Changes to a nanobody against an ABM domain-containing protein

The nanobody covered a surface of the target, an ABM domain-containing protein, that ran from a helical stretch through a loop and into a strand near the C-terminus. The structures were all computed, and each outcome reflects how a predicted interface was rated rather than anything measured.

Target sequence: MSYQLLVEFNVKPEKLADFVEIMQGAKSAIAGAAGCNGVQVLVSEDQPNKIVLSEHWATKEQHEDYAEAMRASGAMDKMAEFLQELPVSETFLIR

Starting nanobody: DVQLQASGGGSVQAGGSLRLSCVASQNISRMLAAGWYRQVPGSQRERVALIFRTSASYAGSVEGRFTISRDNAKNSIYLQMNNLKPEDSAVYYCRASYDRNYWGQGTQVTVSS

Structure prediction before any mutation:
């Protein structure tokens, strides 16, 4: 069964525009990764500093491989500068 | 579930150092991020430091004195606290982001003048 991952970011207000641009780049990279069946960048209507990256993966293993490659590349190194809190993630089964 | 066990607190004179450790029950190589927070009685927990893989950010009151780090081989997140001041006295908590955020138990830090 396919695997949906939601990662919620709580972004510093003064960094929001820059973060959205980073997420558009992340969306493009994730969309090209092996096993990705879809990806979206979502903005909360009620809380504009809340950004959700929604990822659809064919398998959990393929997502884990991608995540490890991103960590190894150093792409996530500056993320802390944009965030007010730790990101929150949750996995879902699609019914 | 992920369990986080924080340790390394204690009493120290101002100007001293302590190293806090947070051991995770699951492999931290799969962790998105971690942080250290602190709380004094009557206040909300405040963010002290956040770490992703190699980048970190700090509360202004501790920048230059505290260092957050991680050691994947030991499944541990650390907070090195140097040049401690009485206002650093608090209960310190680690927090880690995996499938959701988890809190460790607190460890008390007391800095005497």
């Amino acid at each position: 069964m396919s695997y949906q991952l939601l990662v919620e970011f709580n972004v510093k207000p003064e960094k929001l525009a820059d973060f959205v641009e980073i997420m558009q780049g992340a969306k493009s990279a994730i969309a090209g990764a092996a096993g990705c069946n879809g990806v979206q960048v979502l903005v909360s209507e009620d809380q504009p500093n809340k950004i959700v990256l929604s990822e659809h993966w064919a398998t959990k293993e393929q997502h884990e491989d991608y995540a490890e490659a991103m960590r190894a590349s150093g792409a996530m190194d500056k993320m802390a500068e944009f965030l007010q809190e730790l990101p929150v993630s949750e996995t879902f089964l699609i019914r | 579930d992920v369990q986080l066990q924080a340790s390394g607190g204690g009493s120290v004179q101002a100007g001293g150092s302590l190293r806090l450790s947070c051991v995770a029950s699951q492999n931290i190589s799969r962790m998105l991020a971690a942080g250290w927070y602190r709380q004094v009685p009557g206040s909300q927990r405040e963010r002290v430091a956040l770490i992703f893989r190699t980048s970190a950010s700090y509360a202004g009151s501790v920048e230059g004195r505290f260092t957050i780090s991680r050691d994947n081989a030991k499944n541990s997140i650390y907070l090195q606290m140097n040049n401690l001041k009485p206002e650093d006295s608090a209960v310190y908590y680690c927090r880690a982001s995996y499938d959701r955020n988890y809190w460790g138990q607190g460890t008390q830090v007391t800095v005497s003048s």

Numbering is sequential along each chain and follows no antibody scheme. At the start, the binder's CDR1 reached target E64, R71, L86 and P87, CDR2 lay across the region from R71 to P87, and CDR3 followed E85 to E90. Every change was made in the binder, on the best design so far, called the parent.

1. G35I, in CDR1, was expected to make a weaker binder. The glycine had only grazed target L86, and with isoleucine the nanobody could not be placed reliably. A branched side chain may have lacked room there. The starting design remained the parent.

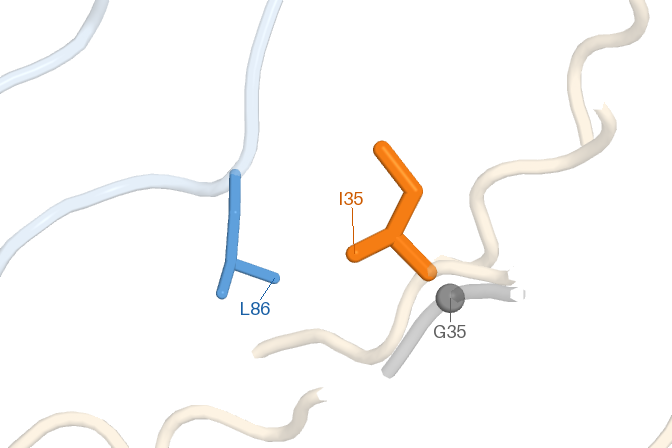
G35I beside target L86, with the old side chain in gray, the new one in orange and the target in blue. These views use one predicted model apiece and draw its polar contacts as dashes; the description keeps to bonds found in a majority of the models.

2. S57E in CDR2 and R100N in CDR3 together left the expected binding strength about the same. E57 kept the serine's contact with target A80 and added a salt bridge to K12, while N100 lost the arginine's backbone hydrogen bond with target S89. The gain and loss may have offset each other, although other contacts shifted too. Neither change was kept.

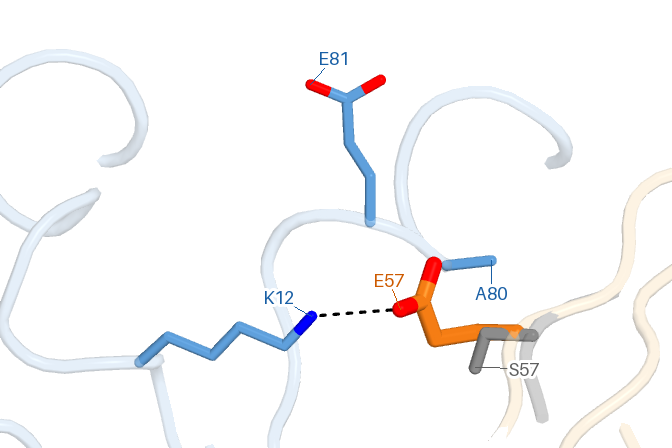
S57E with target K12, A80 and E81.

3. The design with S29T in CDR1 and L50P in CDR2 was expected to be a weaker binder and was dropped. In the parent, the backbone of S29 had hydrogen-bonded to target R71, and L50 had rested against target E85 and L86. The new complex was too uncertain to read. Proline may have distorted the strand beneath CDR2, but its effect was not isolated.

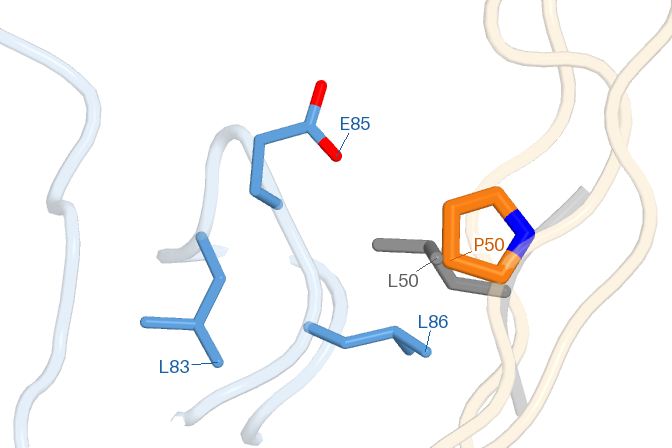
L50P laid onto the parent's pose, with target L83, E85 and L86.

4. Combining R30S in CDR1 with N101D in CDR3 gave a predicted weaker binder, and the parent stayed. Binder R30 had formed a salt bridge with target E64, and N101 had touched target V88. No dependable binding arrangement emerged. Both changes made the nanobody more negative, which plausibly suited this acidic surface poorly.

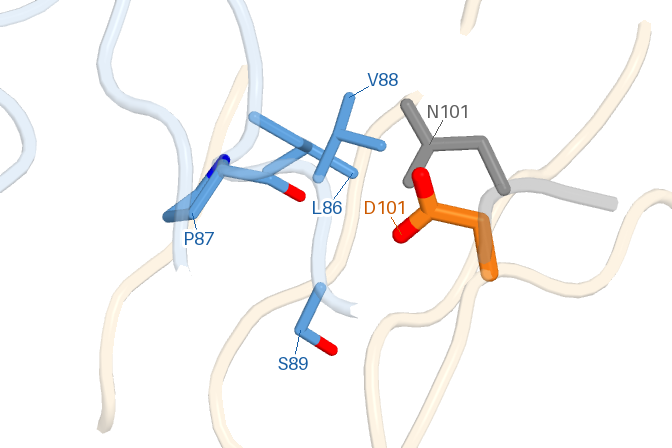
N101D with target L86, P87, V88 and S89.

5. With R53Q in CDR2, the design was expected to be a stronger binder. The arginine had lain against target R71 and A72 and hydrogen-bonded to the R71 backbone. Glutamine stayed against R71, and the backbones of binder Q53, T54 and H-bonding neighbour S55 gained hydrogen bonds to target D77. Removing a positive charge beside R71 may have let the loop settle around the aspartate. This design became the parent.

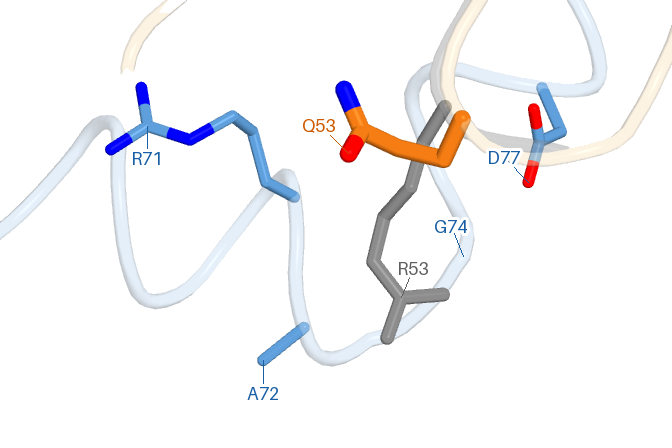
R53Q with target R71, A72, G74 and D77.

6. G35L was expected to yield a far weaker binder and was discarded. The glycine's marginal contact with target L86 gave way to a complex that could not be modelled with confidence. Taken with G35I, this suggested that the position had no space for a large aliphatic side chain.

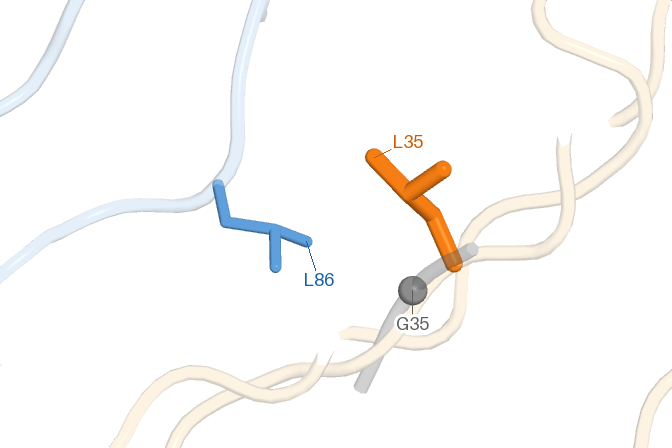
G35L beside target L86.

7. Q53H and S57M, both in CDR2, produced a much weaker predicted binder. H53 kept the backbone hydrogen bond to target D77 but leaned on that residue instead of R71. M57 reached target L83 and Q84, where serine had only brushed A80. Elsewhere, binder L32 lost target P87, and binder F52 lost target M79. The interface may have shifted unfavorably, but neither change could be blamed alone, and neither was kept.

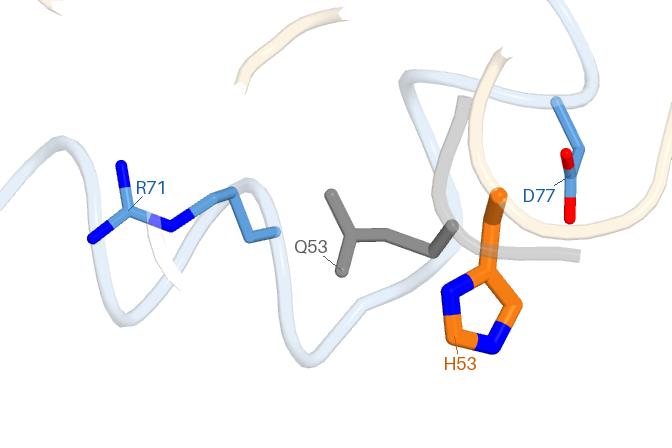
Q53H with target R71 and D77.

8. After F52D in CDR2, a far weaker binder was expected. The phenylalanine ring had sat among target M76, D77, M79, A80, L83 and P87, and the aspartate design had no trustworthy placement. The change probably emptied a largely hydrophobic pocket while bringing a negative charge near D77. F52 was retained.

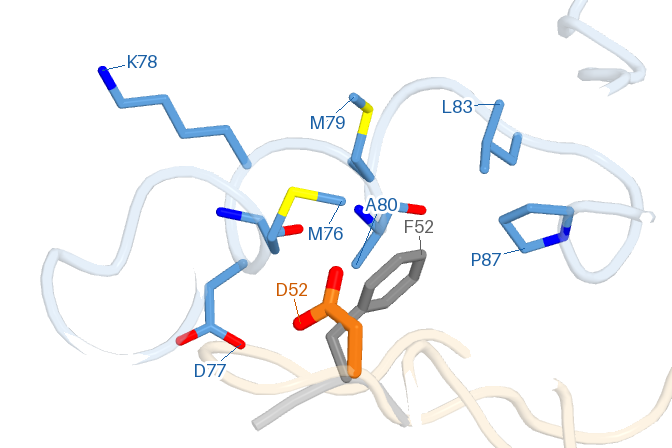
F52D laid onto the parent's pose, with target M76, D77, M79, A80, L83 and P87.

9. N101Y, in CDR3, was expected to be a much weaker binder than the parent and was set aside. The asparagine had hydrogen-bonded to the target backbone at P87 and S89 while touching V88. With tyrosine, the binding geometry was unresolved. A bulky ring likely could not reproduce the small amide's close fit along the strand.

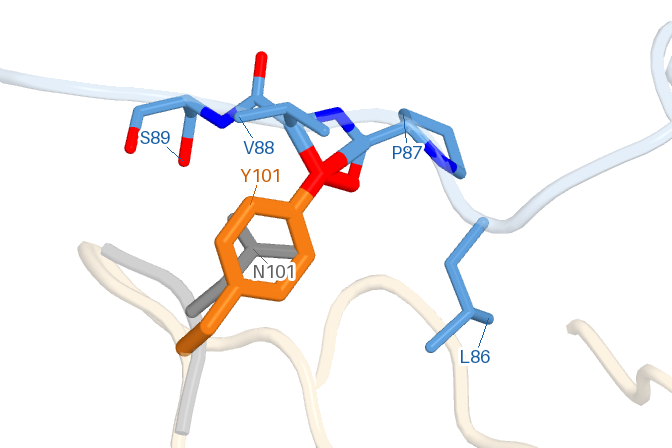
N101Y with target L86, P87, V88 and S89.

10. The CDR3 change S97L gave a design expected to be a stronger binder. Serine's hydrogen bond to the target P87 backbone was replaced by nonpolar contact with L86 and P87. Binder L32 also moved from target P87 to R71, and the backbone of binder D99 gained a hydrogen bond to target S89. Covering the hydrophobic loop residues was apparently worth more than the lost bond. S97L joined R53Q in the parent.

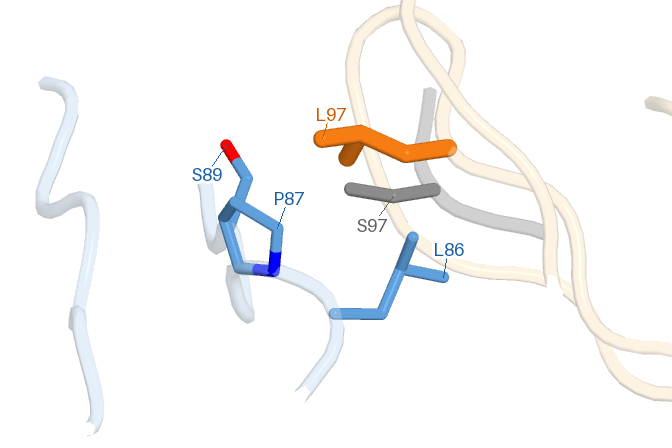
S97L with target L86, P87 and S89.

11. S29D, in CDR1, made no appreciable difference to predicted binding and was not kept. Serine's backbone hydrogen bond to target R71 disappeared, and aspartate made only faint contact there. That bond seemed to contribute little.

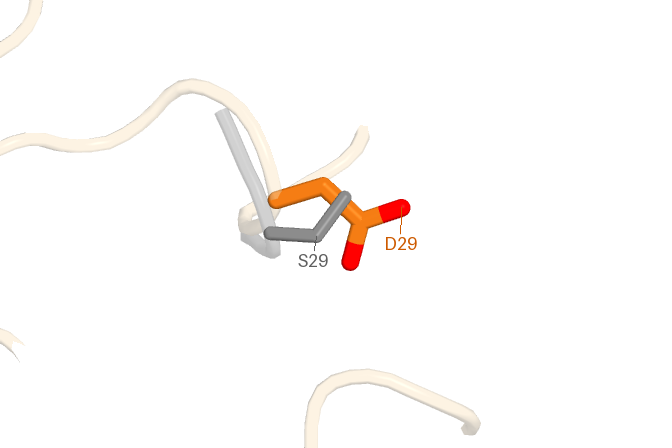
S29D, with no target residue close enough to be drawn.

12. A stronger binder was expected from L32W in CDR1 together with S55H in CDR2. Leucine had touched only target R71, whereas tryptophan spread across A67, M70, R71 and M76. H55 preserved the backbone hydrogen bond and contact with target D77 and also reached A80. The broad indole plausibly suited the methionine-rich helical patch, though the gain could not be assigned to either change alone. Both were carried forward.

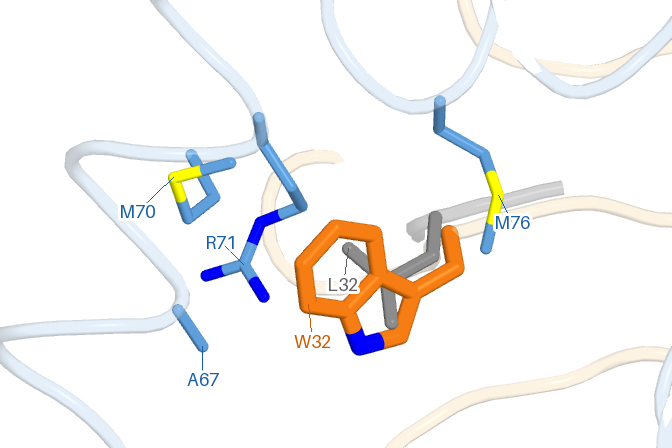
L32W with target A67, M70, R71 and M76.

13. L50T, in CDR2, was expected to give a weaker binder, so the parent stood. Leucine had contacted target E85 and L86, while threonine reached only L86. Binder A33 and F52 picked up contact with L86, but this apparently did not make up for the shorter, more polar side chain.

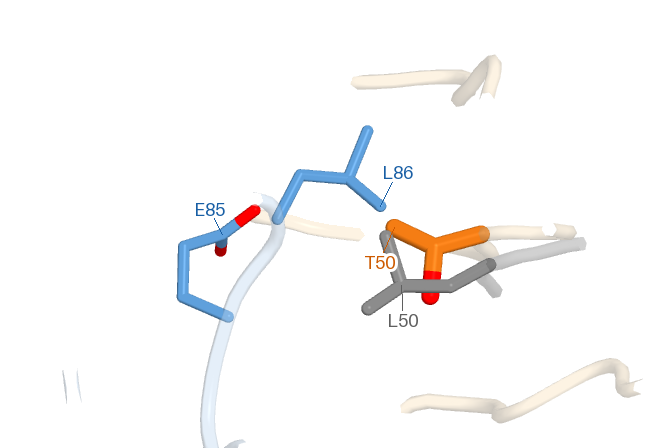
L50T with target E85 and L86.

14. The design carrying T54R in CDR2 was expected to bind about as well as the parent. Threonine's side-chain hydrogen bond to target D77 was lost, but the backbone bond survived, and binder F52 gained contact with target D77 and M79. The hydroxyl therefore appeared dispensable. The change was not adopted.

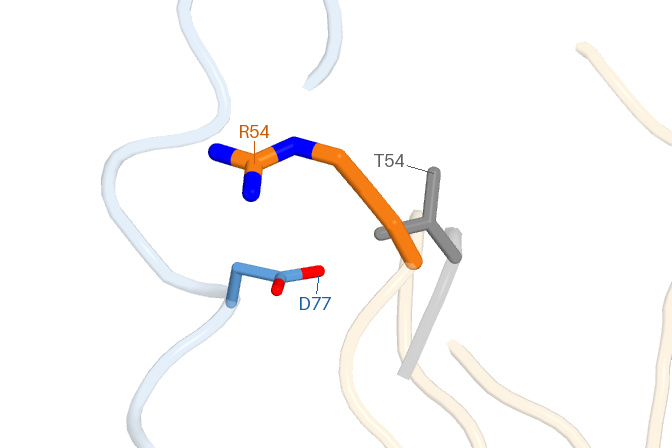
T54R beside target D77.

15. L50F was expected to make the nanobody a stronger binder. Phenylalanine kept leucine's contacts with target E85 and L86 and extended to A80, L83 and Q84. Nearby, binder F52 exchanged target M76 for D77 and M79. The order of threonine, leucine and phenylalanine suggested that this site rewarded a larger nonpolar surface against the target loop. F50 passed into the parent.

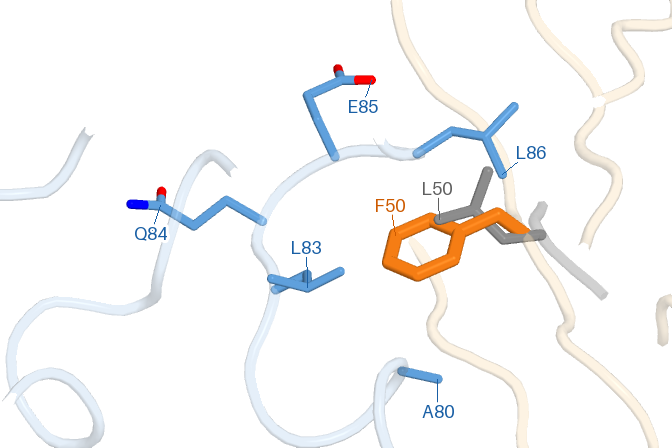
L50F with target A80, L83, Q84, E85 and L86.

16. With A56F in CDR2, the prediction was for a far weaker binder. Alanine had scarcely reached target A80, and phenylalanine found no consistent partner. Binder R47 lost its contacts with target Q84 and E85, and binder F50 lost target L83. The ring may have disturbed its neighbours, but the contacts did not clearly explain so large a drop. A56 stayed.

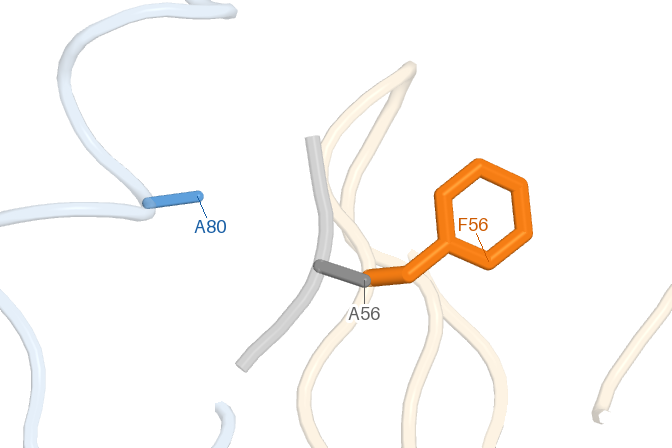
A56F beside target A80.

17. F50D and F52S together were expected to make a far weaker binder and were rejected. The rings had covered target D77, M79, A80 and the loop from L83 to P87. D50 held only L86, touching it and hydrogen-bonding to its backbone, while S52 touched target M76 and bonded to D77. Binder Y37 also lost its hydrogen bond to target E85. The new polar bonds seemed a poor substitute for broad aromatic contact.

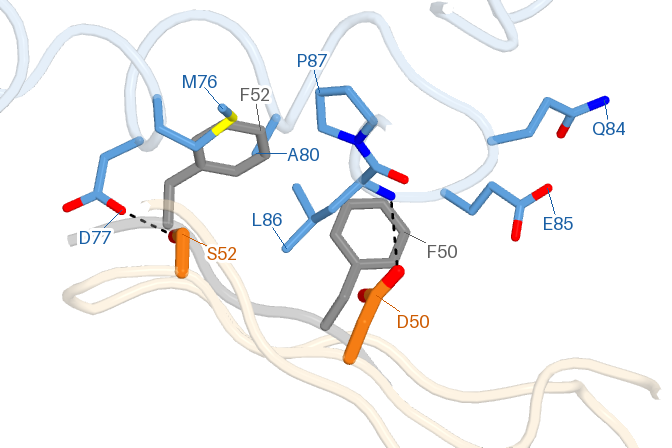
F52S and F50D with target M76, D77, A80 and Q84 through P87.

18. R95L, in CDR3, was expected to be neither a stronger nor a weaker binder, and the parent was retained. Both side chains lay against target L86. The arginine's original salt bridge with target E85 was already absent in the parent, so its remaining role was probably nonpolar contact that leucine could also supply.

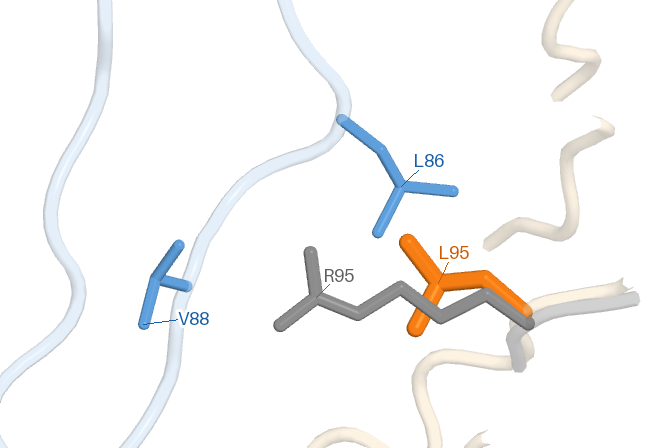
R95L with target L86 and V88.

The best design was the one from step 15, carrying L32W, L50F, R53Q, S55H and S97L. It was expected to be a far stronger binder than the starting nanobody, and its interface was predicted with confidence.

Final sequence: DVQLQASGGGSVQAGGSLRLSCVASQNISRMWAAGWYRQVPGSQRERVAFIFQTHASYAGSVEGRFTISRDNAKNSIYLQMNNLKPEDSAVYYCRALYDRNYWGQGTQVTVSS

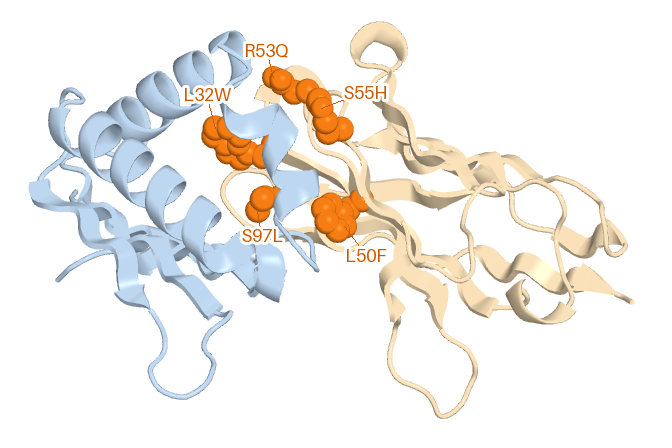
The whole final complex, with the target in pale blue, the binder in pale orange and the side chains that differ from the start as orange spheres.

Against this target, the predictions favored broad hydrophobic coverage bordered by hydrogen bonds. Aromatic rings at binder positions 50 and 52 carried the centre, over target M79, A80 and the loop from L83 to P87, with leucine at binder position 97 against P87. Tryptophan at 32, on target A67, M70, R71 and M76, was favored in combination with histidine at 55. Neutral glutamine was preferred to arginine at 53, where the binder backbone from 53 to 55 held target D77, and a small amide at 101 suited the target backbone at P87 and S89.

The particular changes S29D, T54R and R95L, and the pair S57E and R100N, were tolerated without predicted benefit. The predictions argued against bulky side chains at binder positions 35, 56 and 101, and against small polar or acidic residues in place of the rings at 50 and 52.